# Substitutions in a minibinder against a putative pre-16S rRNA nuclease

The target was a putative pre-16S rRNA nuclease from bacteria.

Target sequence: MKRILGIDWGEKKMGVSVSDLLHITASGVGVFYGDKEEKMKKIGELIKKYDVEKIVLGLPISLSGKIENQGKMTLEIKDEIEERFKIKIELIDERFTSKISKDKFSYEKKKGLKIKQKKIEDDVSSAIIILNSYLSRLR

Starting minibinder: PNFLKLLFSPRTMRMVRKLYKEDGLSPSELYKLLMRVVREAFGNGLSPAEEKYIEKAILEKVEEIAAA

Predicted structure:
């Protein structure tokens, strides 16, 4: 049983999320700051810590479908992660992650079996949304 | 969708049955796995009554798997 890691990679920081062992939900791991090598080292640590089989990485694409500078950086990072860690990367088109309603990630309502998490403005929220988008495809 | 519906979905239950039959997890280990997934999803957000209800539902499902 292995987990799936979600990553929202940025130039100065990355948000990270992780799945449960049955690939049902995503939980926030943290936001990590540093240069590329520092963030790569952290990814290696998290792969080992969570026994990760796969990484889901957000791919920024403009609404016109054009991959711009941040998307090109993401594709380069994908290649580097795959080479360094020999792990499968799935890309998630971020154009459609926001159509997953904020209501699906808002667990503030008390209805017994709800996860309590403050959602918006949390830098890890993008990583959670990215991973949840992938997990919902498995259903 | 209700979290228990996802936990007991056909997809999830295929994974759980595979762990039992192919990977050799005991019924006790399956129960612990399913409860761990619940606790990771809810943290401290479950009342004692809710937790008891979920424990019973998971135990019944594990017994069903072991009996098949």
């Amino acid at each position: 049983m292995k987990r799936i890691l979600g990553i929202d990679w940025g130039e100065k920081k990355m948000g990270v999320s992780v799945s449960d062992l049955l690939h049902i939900t995503a939980s926030g791991v943290g936001v990590f700051y540093g240069d590329k090598e520092e963030k790569m080292k952290k990814i290696g640590e998290l792969i080992k810590k969570y026994d990760v089989e796969k990484i889901v990485l957000g791919l920024p694409i403009s609404l016109s479908g054009k991959i711009e500078n941040q998307g090109k950086m993401t594709l380069e990072i994908k290649d580097e992660i795959e080479e360094r860690f020999k792990i499968k990367i799935e890309l998630i088109d971020e154009r459609f992650t926001s159509k997953i309603s904020k209501d699906k990630f808002s667990y503030e309502k008390k209805k017994g079996l709800k996860i309590k998490q403050k959602k918006i403005e949390d830098d890890v929220s993008s990583a959670i949304i990215i991973l949840n988008s992938y997990l919902s495809r498995l259903r | 969708p209700n979290f228990l519906k996802l936990l007991f979905s056909p997809r999830t239950m295929r994974m759980v049955r595979k762990l039992y039959k192919e990977d050799g997890l005991s019924p006790s280990e399956l129960y612990k796995l399913l409860m761990r997934v619940v606790r990771e999803a809810f943290g401290n957000g479950l009342s004692p009554a809710e937790e008891k209800y979920i424990e019973k539902a998971i135990l019944e499902k594990v017994e069903e798997i072991a009996a098949a």

Every structure and binding change described here was predicted by a computational model, not observed in an experiment.

## 1. Positions 3 and 11

With phenylalanine 3 changed to glutamine and arginine 11 to histidine, the predicted interaction with the target was preserved. His11, in the binder's second helix, lay against the target's Leu138 as arginine had. Gln3, in the first helix, lost phenylalanine's contact with target Thr25, and the binder shifted away from target Leu113 and Ile115. Those contacts seemed dispensable here. The starting sequence remained the working design.

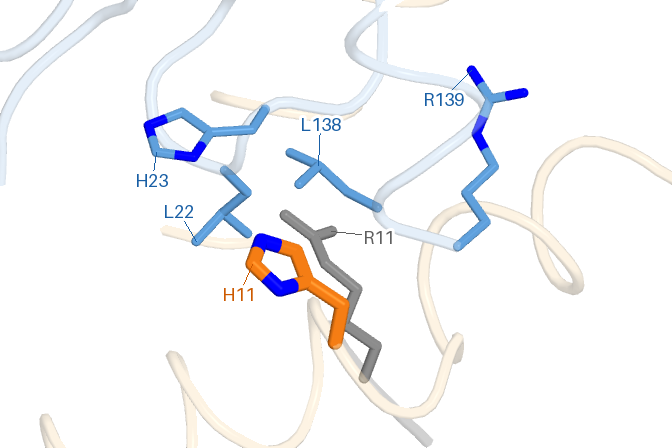
Arginine 11 to histidine near target Leu22, His23, Leu138 and Arg139, with the old side chain gray, the new one orange and target residues blue. In every panel, a dashed line is a polar contact in that particular model; the description keeps to bonds found in a majority of the models.

## 2. Positions 12, 36, 40 and 50

Changing threonine 12 to valine, arginine 36 to glutamate, glutamate 40 to tyrosine and glutamate 50 to histidine lowered predicted affinity. The model could not place this variant reliably. Tyrosine cannot reproduce Glu40's salt bridge to the target's Arg3, which is one possible cause, but no substitution could be singled out. None was kept.

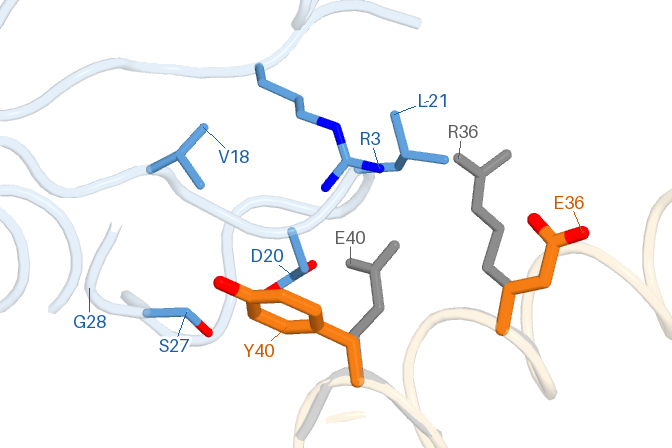
Glutamate 40 to tyrosine and arginine 36 to glutamate, overlaid on the earlier pose near target Arg3, Asp20 and Leu21.

## 3. Position 36

Carrying arginine 36 to glutamine, the binder was predicted to bind better than the working design. Arg36, in the third helix, had rested on the target's Leu21 but held a positive charge close to target Arg3. Neutral glutamine only grazed both. Relief of that repulsion probably explained the gain, even as the binder shifted and lost contacts with target Leu113 and Ile115. This became the working design.

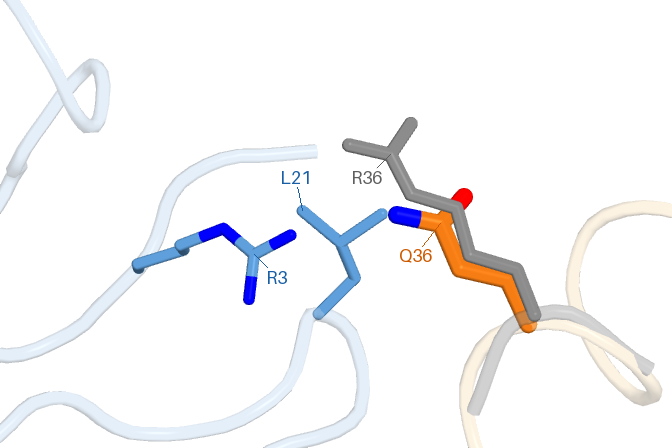
Arginine 36 to glutamine beside target Arg3 and Leu21.

## 4. Position 41

The alanine 41 to leucine variant's predicted affinity sank below the working design's. Alanine had just brushed the target's Thr25, whereas leucine pressed against both Ile24 and Thr25. The binder moved, its Met15 reaching target His23 and its Arg11 losing a hydrogen bond to the backbone of target Leu138. The added bulk may have pushed it into a poorer fit, and Ala41 stayed.

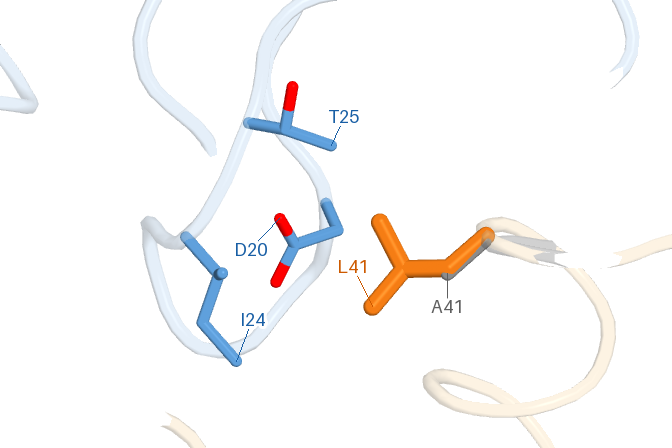
Alanine 41 to leucine near target Asp20, Ile24 and Thr25, with the old binder overlaid on the new pose.

## 5. Positions 11 and 19

Arginine 11 to histidine with leucine 19 to methionine left the binder on par with the working design in modelled binding. His11 stayed against the target's Leu138 but lost the hydrogen bond to its backbone. Met19 kept leucine's contact with target Met1 and also reached Leu22. Gains and losses may have cancelled in the shifted pose, and neither substitution was adopted.

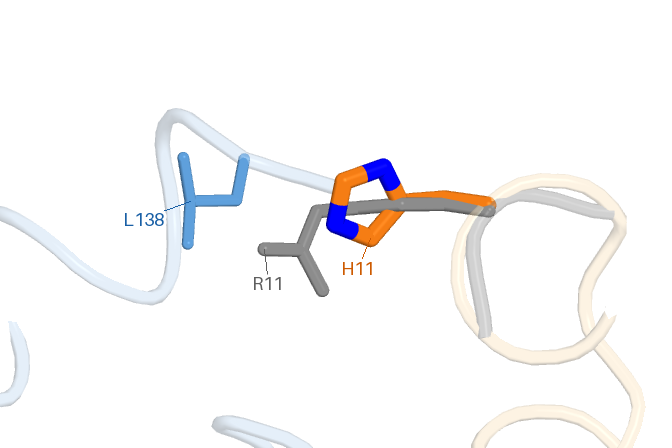
Arginine 11 to histidine beside target Leu138, with the old binder overlaid on the new pose.

## 6. Position 37

In the valine 37 to histidine variant, the predicted interaction was greatly weakened. Valine had nestled against the target's Asp20 and Leu22, and with histidine no dependable pose emerged. A larger, polar ring probably did not fit a space suited to a compact hydrophobic side chain. Val37 stayed.

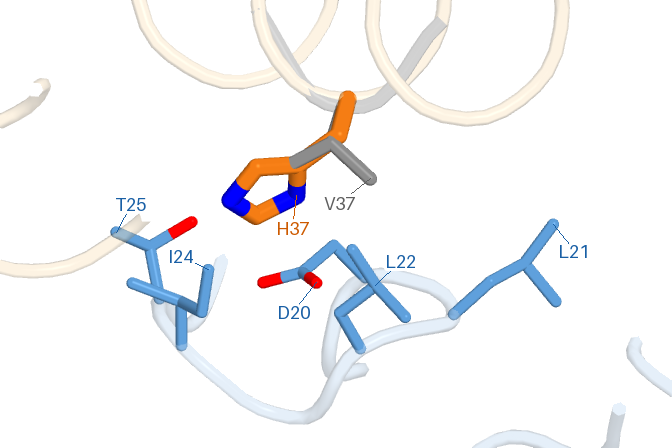
Valine 37 to histidine, overlaid on the earlier pose near target Asp20, Leu21 and Leu22.

## 7. Position 6

Against the working design, leucine 6 to phenylalanine lowered computed affinity. Leucine had touched both Ile24 and Arg139 of the target, while phenylalanine kept only Arg139. The rigid ring may have been unable to settle against Ile24, and it was not retained.

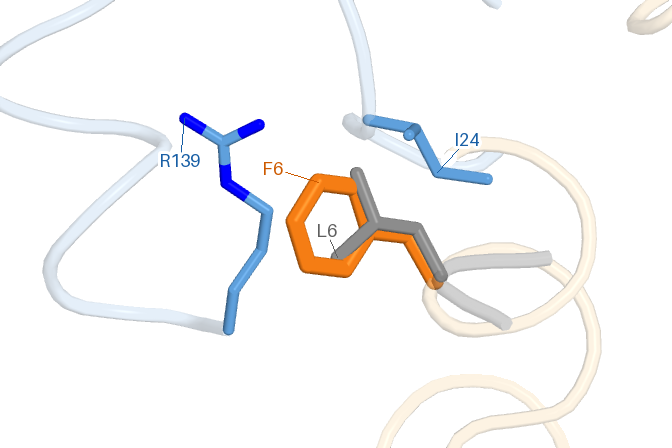
Leucine 6 to phenylalanine near target Ile24 and Arg139.

## 8. Position 36

With glutamine 36 changed to glycine, the binder was expected to bind like the working design. Glutamine's faint contacts with the target's Arg3 and Leu21 disappeared, and a shift brought the binder's Phe42 onto target Ile115. This supported the idea that the earlier gain came from removing arginine, with glutamine itself adding little. Gln36 remained.

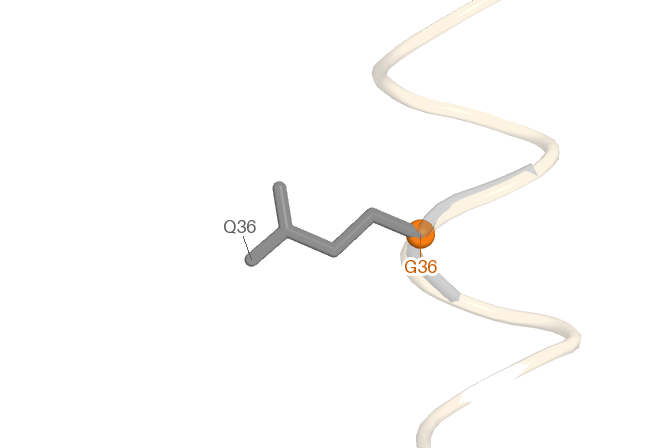
Glutamine 36 to glycine, with the old binder overlaid on the new pose and no target residue close enough to draw.

## 9. Position 16

The valine 16 to leucine variant's predicted affinity rose above the working design's. Leucine actually made less contact with the target's Leu22 than valine had. The binder repositioned, however, bringing its Leu33, Phe42 and Glu50 against target Leu22, Ile115 and Leu113, respectively, while its Arg11 lost the hydrogen bond to target Leu138. The benefit was probably indirect. Leu16 was carried forward.

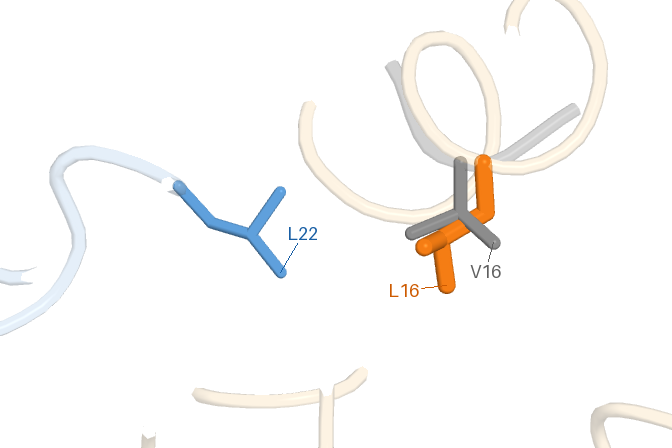
Valine 16 to leucine beside target Leu22, with the old binder overlaid on the new pose.

## 10. Positions 6 and 15

Leucine 6 to arginine with methionine 15 to lysine made the binder inferior in modelled binding. Arg6 lost contact with the target's Arg139 but stayed against Ile24 and hydrogen-bonded to its backbone. Lys15 traded methionine's contact with target Leu22 for a hydrogen bond to His23, and the binder's Arg11 lost its bond to the backbone of target Leu22. The new polar contacts may not have repaid those losses. The pair was dropped.

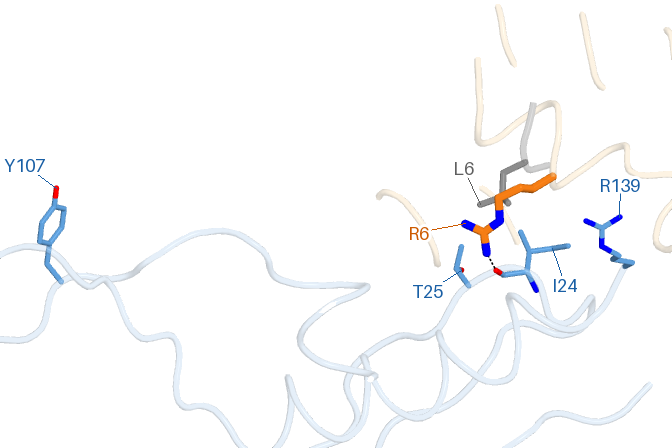
Leucine 6 to arginine near target Ile24, Thr25, Tyr107 and Arg139.

## 11. Positions 3 and 33

When phenylalanine 3 became threonine and leucine 33 became glycine, the predicted interaction weakened sharply, leaving no reliable pose. Phe3 had only skimmed the target's Thr25, whereas Leu33 had covered Met1, Leu21 and Leu22. Glycine removes that hydrophobic cover and tends to destabilize helices, making it the likelier cause, though it was not tested alone. Both were discarded.

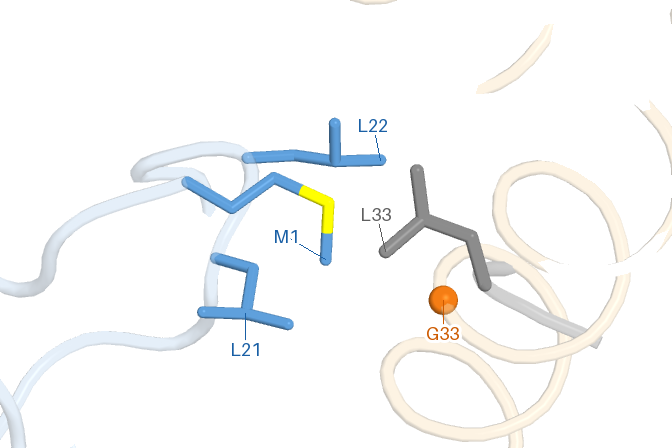
Leucine 33 to glycine near target Met1, Leu21 and Leu22.

## 12. Positions 40 and 41

Glutamate 40 to glutamine with alanine 41 to glycine lowered predicted affinity steeply. Glu40 had formed a salt bridge with the target's Arg3 and a backbone hydrogen bond to Ser27, while Ala41 had lightly touched Thr25. The variant's placement was uncertain. Losing the charge, loosening the third helix, or both could have been responsible, and the working design stood.

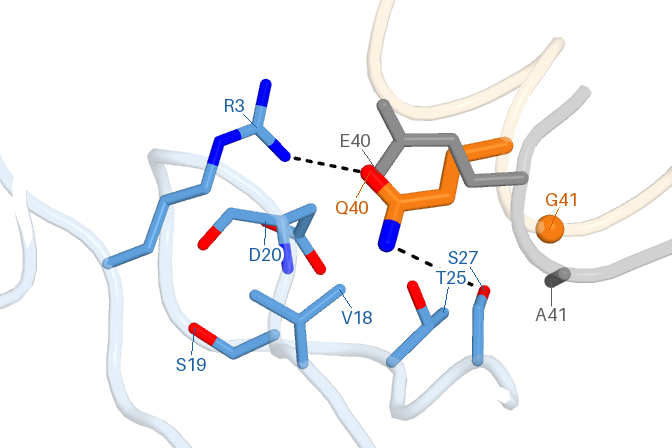
Glutamate 40 to glutamine and alanine 41 to glycine near target Arg3, Asp20, Thr25 and Ser27.

## 13. Positions 1 and 40

Carrying proline 1 to asparagine and glutamate 40 to aspartate, the binder was predicted to bind worse. Asp40 kept the bonds to the target's Arg3 and Ser27 and added contact with Asp20. Asn1 lost a marginal contact with target Tyr107, and the binder's Ile54 left target Leu113. These small differences did not clearly explain the decline. Neither substitution was kept.

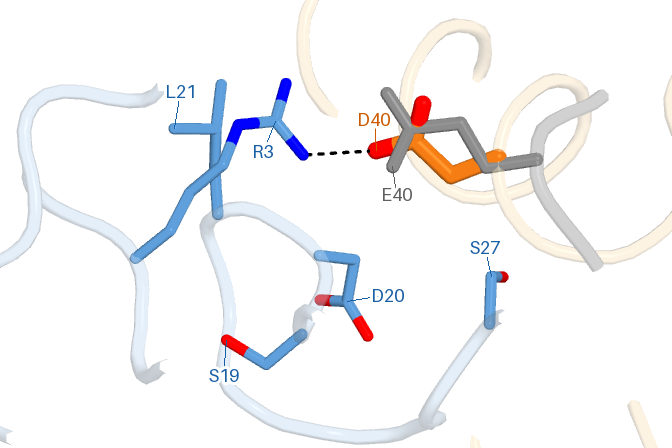
Glutamate 40 to aspartate near target Arg3, Asp20 and Ser27.

## 14. Positions 2, 6, 11 and 12

With asparagine 2 changed to proline, leucine 6 to arginine, arginine 11 to tyrosine and threonine 12 to arginine, predicted affinity rose above the working design's. Position 2 made no lasting contact before or after, and Arg6 again bonded to the backbone of the target's Ile24.

Tyr11 gave up arginine's bond to target Leu22, but hydrogen-bonded to His23, lay against His23, Leu138 and Arg139, and made a backbone-to-backbone bond with Arg139. Where Thr12 had merely grazed target Leu22 and Ile24, Arg12 lay along them and bonded to the backbones of Leu22, His23 and Leu138.

Arginine is long and rich in hydrogen-bond donors, which plausibly suited these exposed loop backbones. The pose also shifted, and no single substitution could be credited. All four entered the working design.

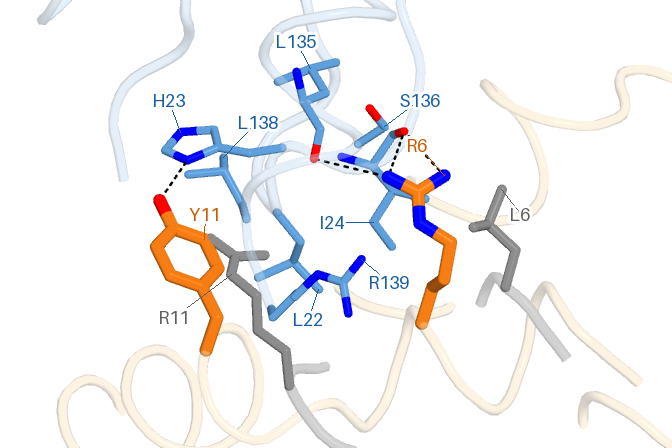
Arginine 11 to tyrosine and leucine 6 to arginine near target His23, Ile24, Leu138 and Arg139.

## 15. Positions 16 and 34

Leucine 16 back to valine, together with leucine 34 to phenylalanine, made the binder superior in modelled binding. Position 16 touched the target's Leu22 either way, while Phe34 turned a glancing contact with Leu22 into a firm one. The binder's Arg12 also gained a bond to the backbone of target Leu135. The larger ring and smaller valine may have complemented each other, so the better residue at 16 probably depended on its surroundings. Both were kept.

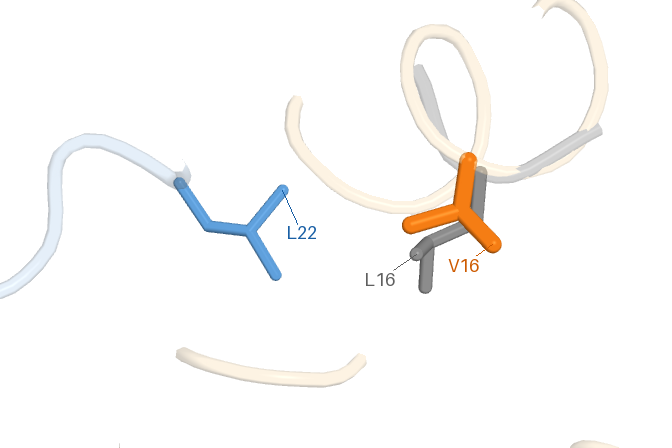
Leucine 16 to valine beside target Leu22, with the old binder overlaid on the new pose.

## 16. Position 9

In the serine 9 to asparagine variant, the predicted interaction was preserved. Serine, in the loop before the second helix, had hardly reached the target's Arg139. Asparagine rested against it and hydrogen-bonded to the backbone of Leu138. However, the binder's Tyr11 lost its backbone bond to target Arg139, and its Arg12 lost side-chain contact with target Leu138. The exchange appeared even, and Ser9 remained.

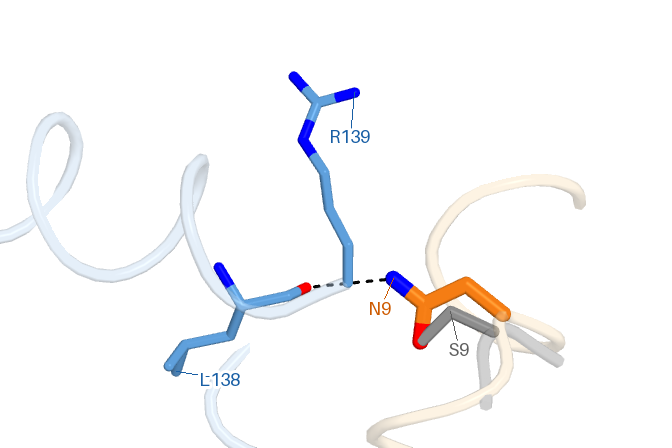
Serine 9 to asparagine beside target Leu138 and Arg139.

## 17. Positions 9, 11, 12 and 45

Changing serine 9 to threonine, tyrosine 11 to glutamate, arginine 12 to asparagine and glycine 45 to threonine greatly lowered computed affinity. No trustworthy pose was found. Ser9 and Gly45 had made little or no contact, so losing Tyr11 and Arg12, which linked the target's Leu22 loop to its C-terminal end, was the likelier explanation. The set was rejected.

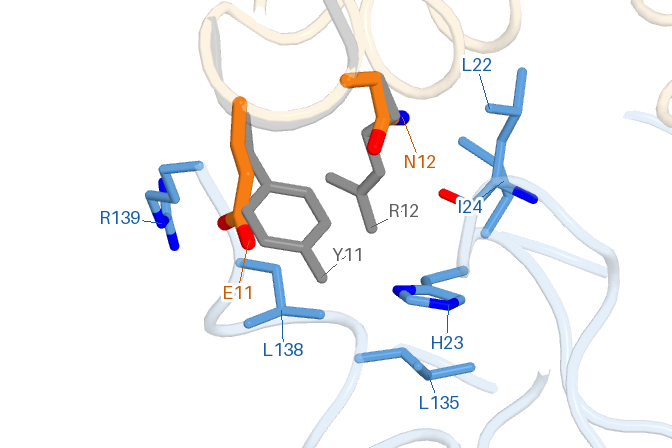
Arginine 12 to asparagine and tyrosine 11 to glutamate, overlaid on the earlier pose near target Leu22, His23, Leu138 and Arg139.

## 18. Positions 9 and 19

Carrying serine 9 to asparagine and leucine 19 to alanine, the binder was predicted to bind better. Asn9 again met the target's Leu138 and Arg139, and Tyr11 again lost its backbone bond, but this time Arg12 stayed against target Leu138. Ala19 retained only a trace of leucine's contact with target Met1. Since Asn9 alone had been neutral, the gain pointed to Ala19 or the combination, perhaps because a smaller side chain let the helix settle. Both were kept.

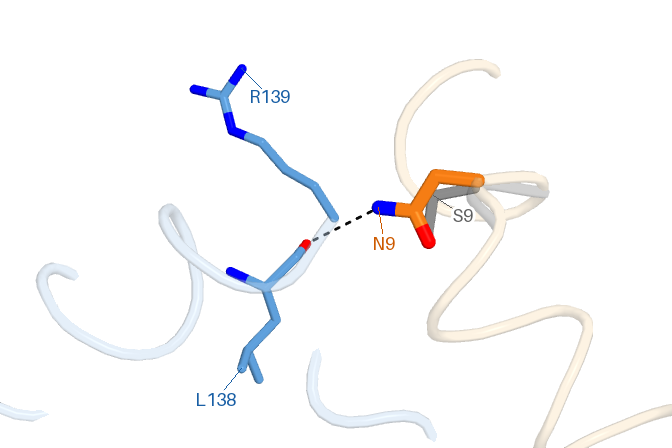
Serine 9 to asparagine near target Leu138 and Arg139.

## The resulting design

Variant 18 was the best overall, with a confidently modelled interface and far better predicted binding than the start. It carried Pro2, Arg6, Asn9, Tyr11, Arg12, Ala19, Phe34 and Gln36.

Final sequence: PPFLKRLFNPYRMRMVRKAYKEDGLSPSELYKLFMQVVREAFGNGLSPAEEKYIEKAILEKVEEIAAA

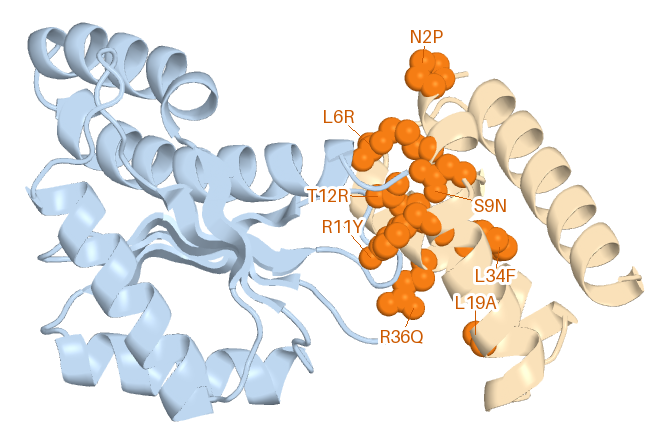
The final complex, with the target pale blue, the binder pale orange and side chains that differ from the start shown as orange spheres.

## What this target wants

The predictions favored hydrophobic cover for the target's loop from Asp20 to Ile24, especially Leu22. Binder Met15, Val16, Leu33, Phe34 and compact Val37 supplied it, with Phe3 and Leu7 against target Ile24.

They also favored designs with hydrogen-bond donors for that loop and the target's C-terminal end: binder Arg6, Asn9 and Arg12, alongside aromatic Tyr11. Opposite target Arg3, they preferred glutamate at binder position 40 and an uncharged residue at 36. Alanine served well at 19 and 41.

The predictions argued against arginine at 36, histidine at 37, leucine at 41 and phenylalanine at 6. Less certainly, because other substitutions came along, they disfavored glycine at 33, removing the charge at 40, and giving up Tyr11 and Arg12 together.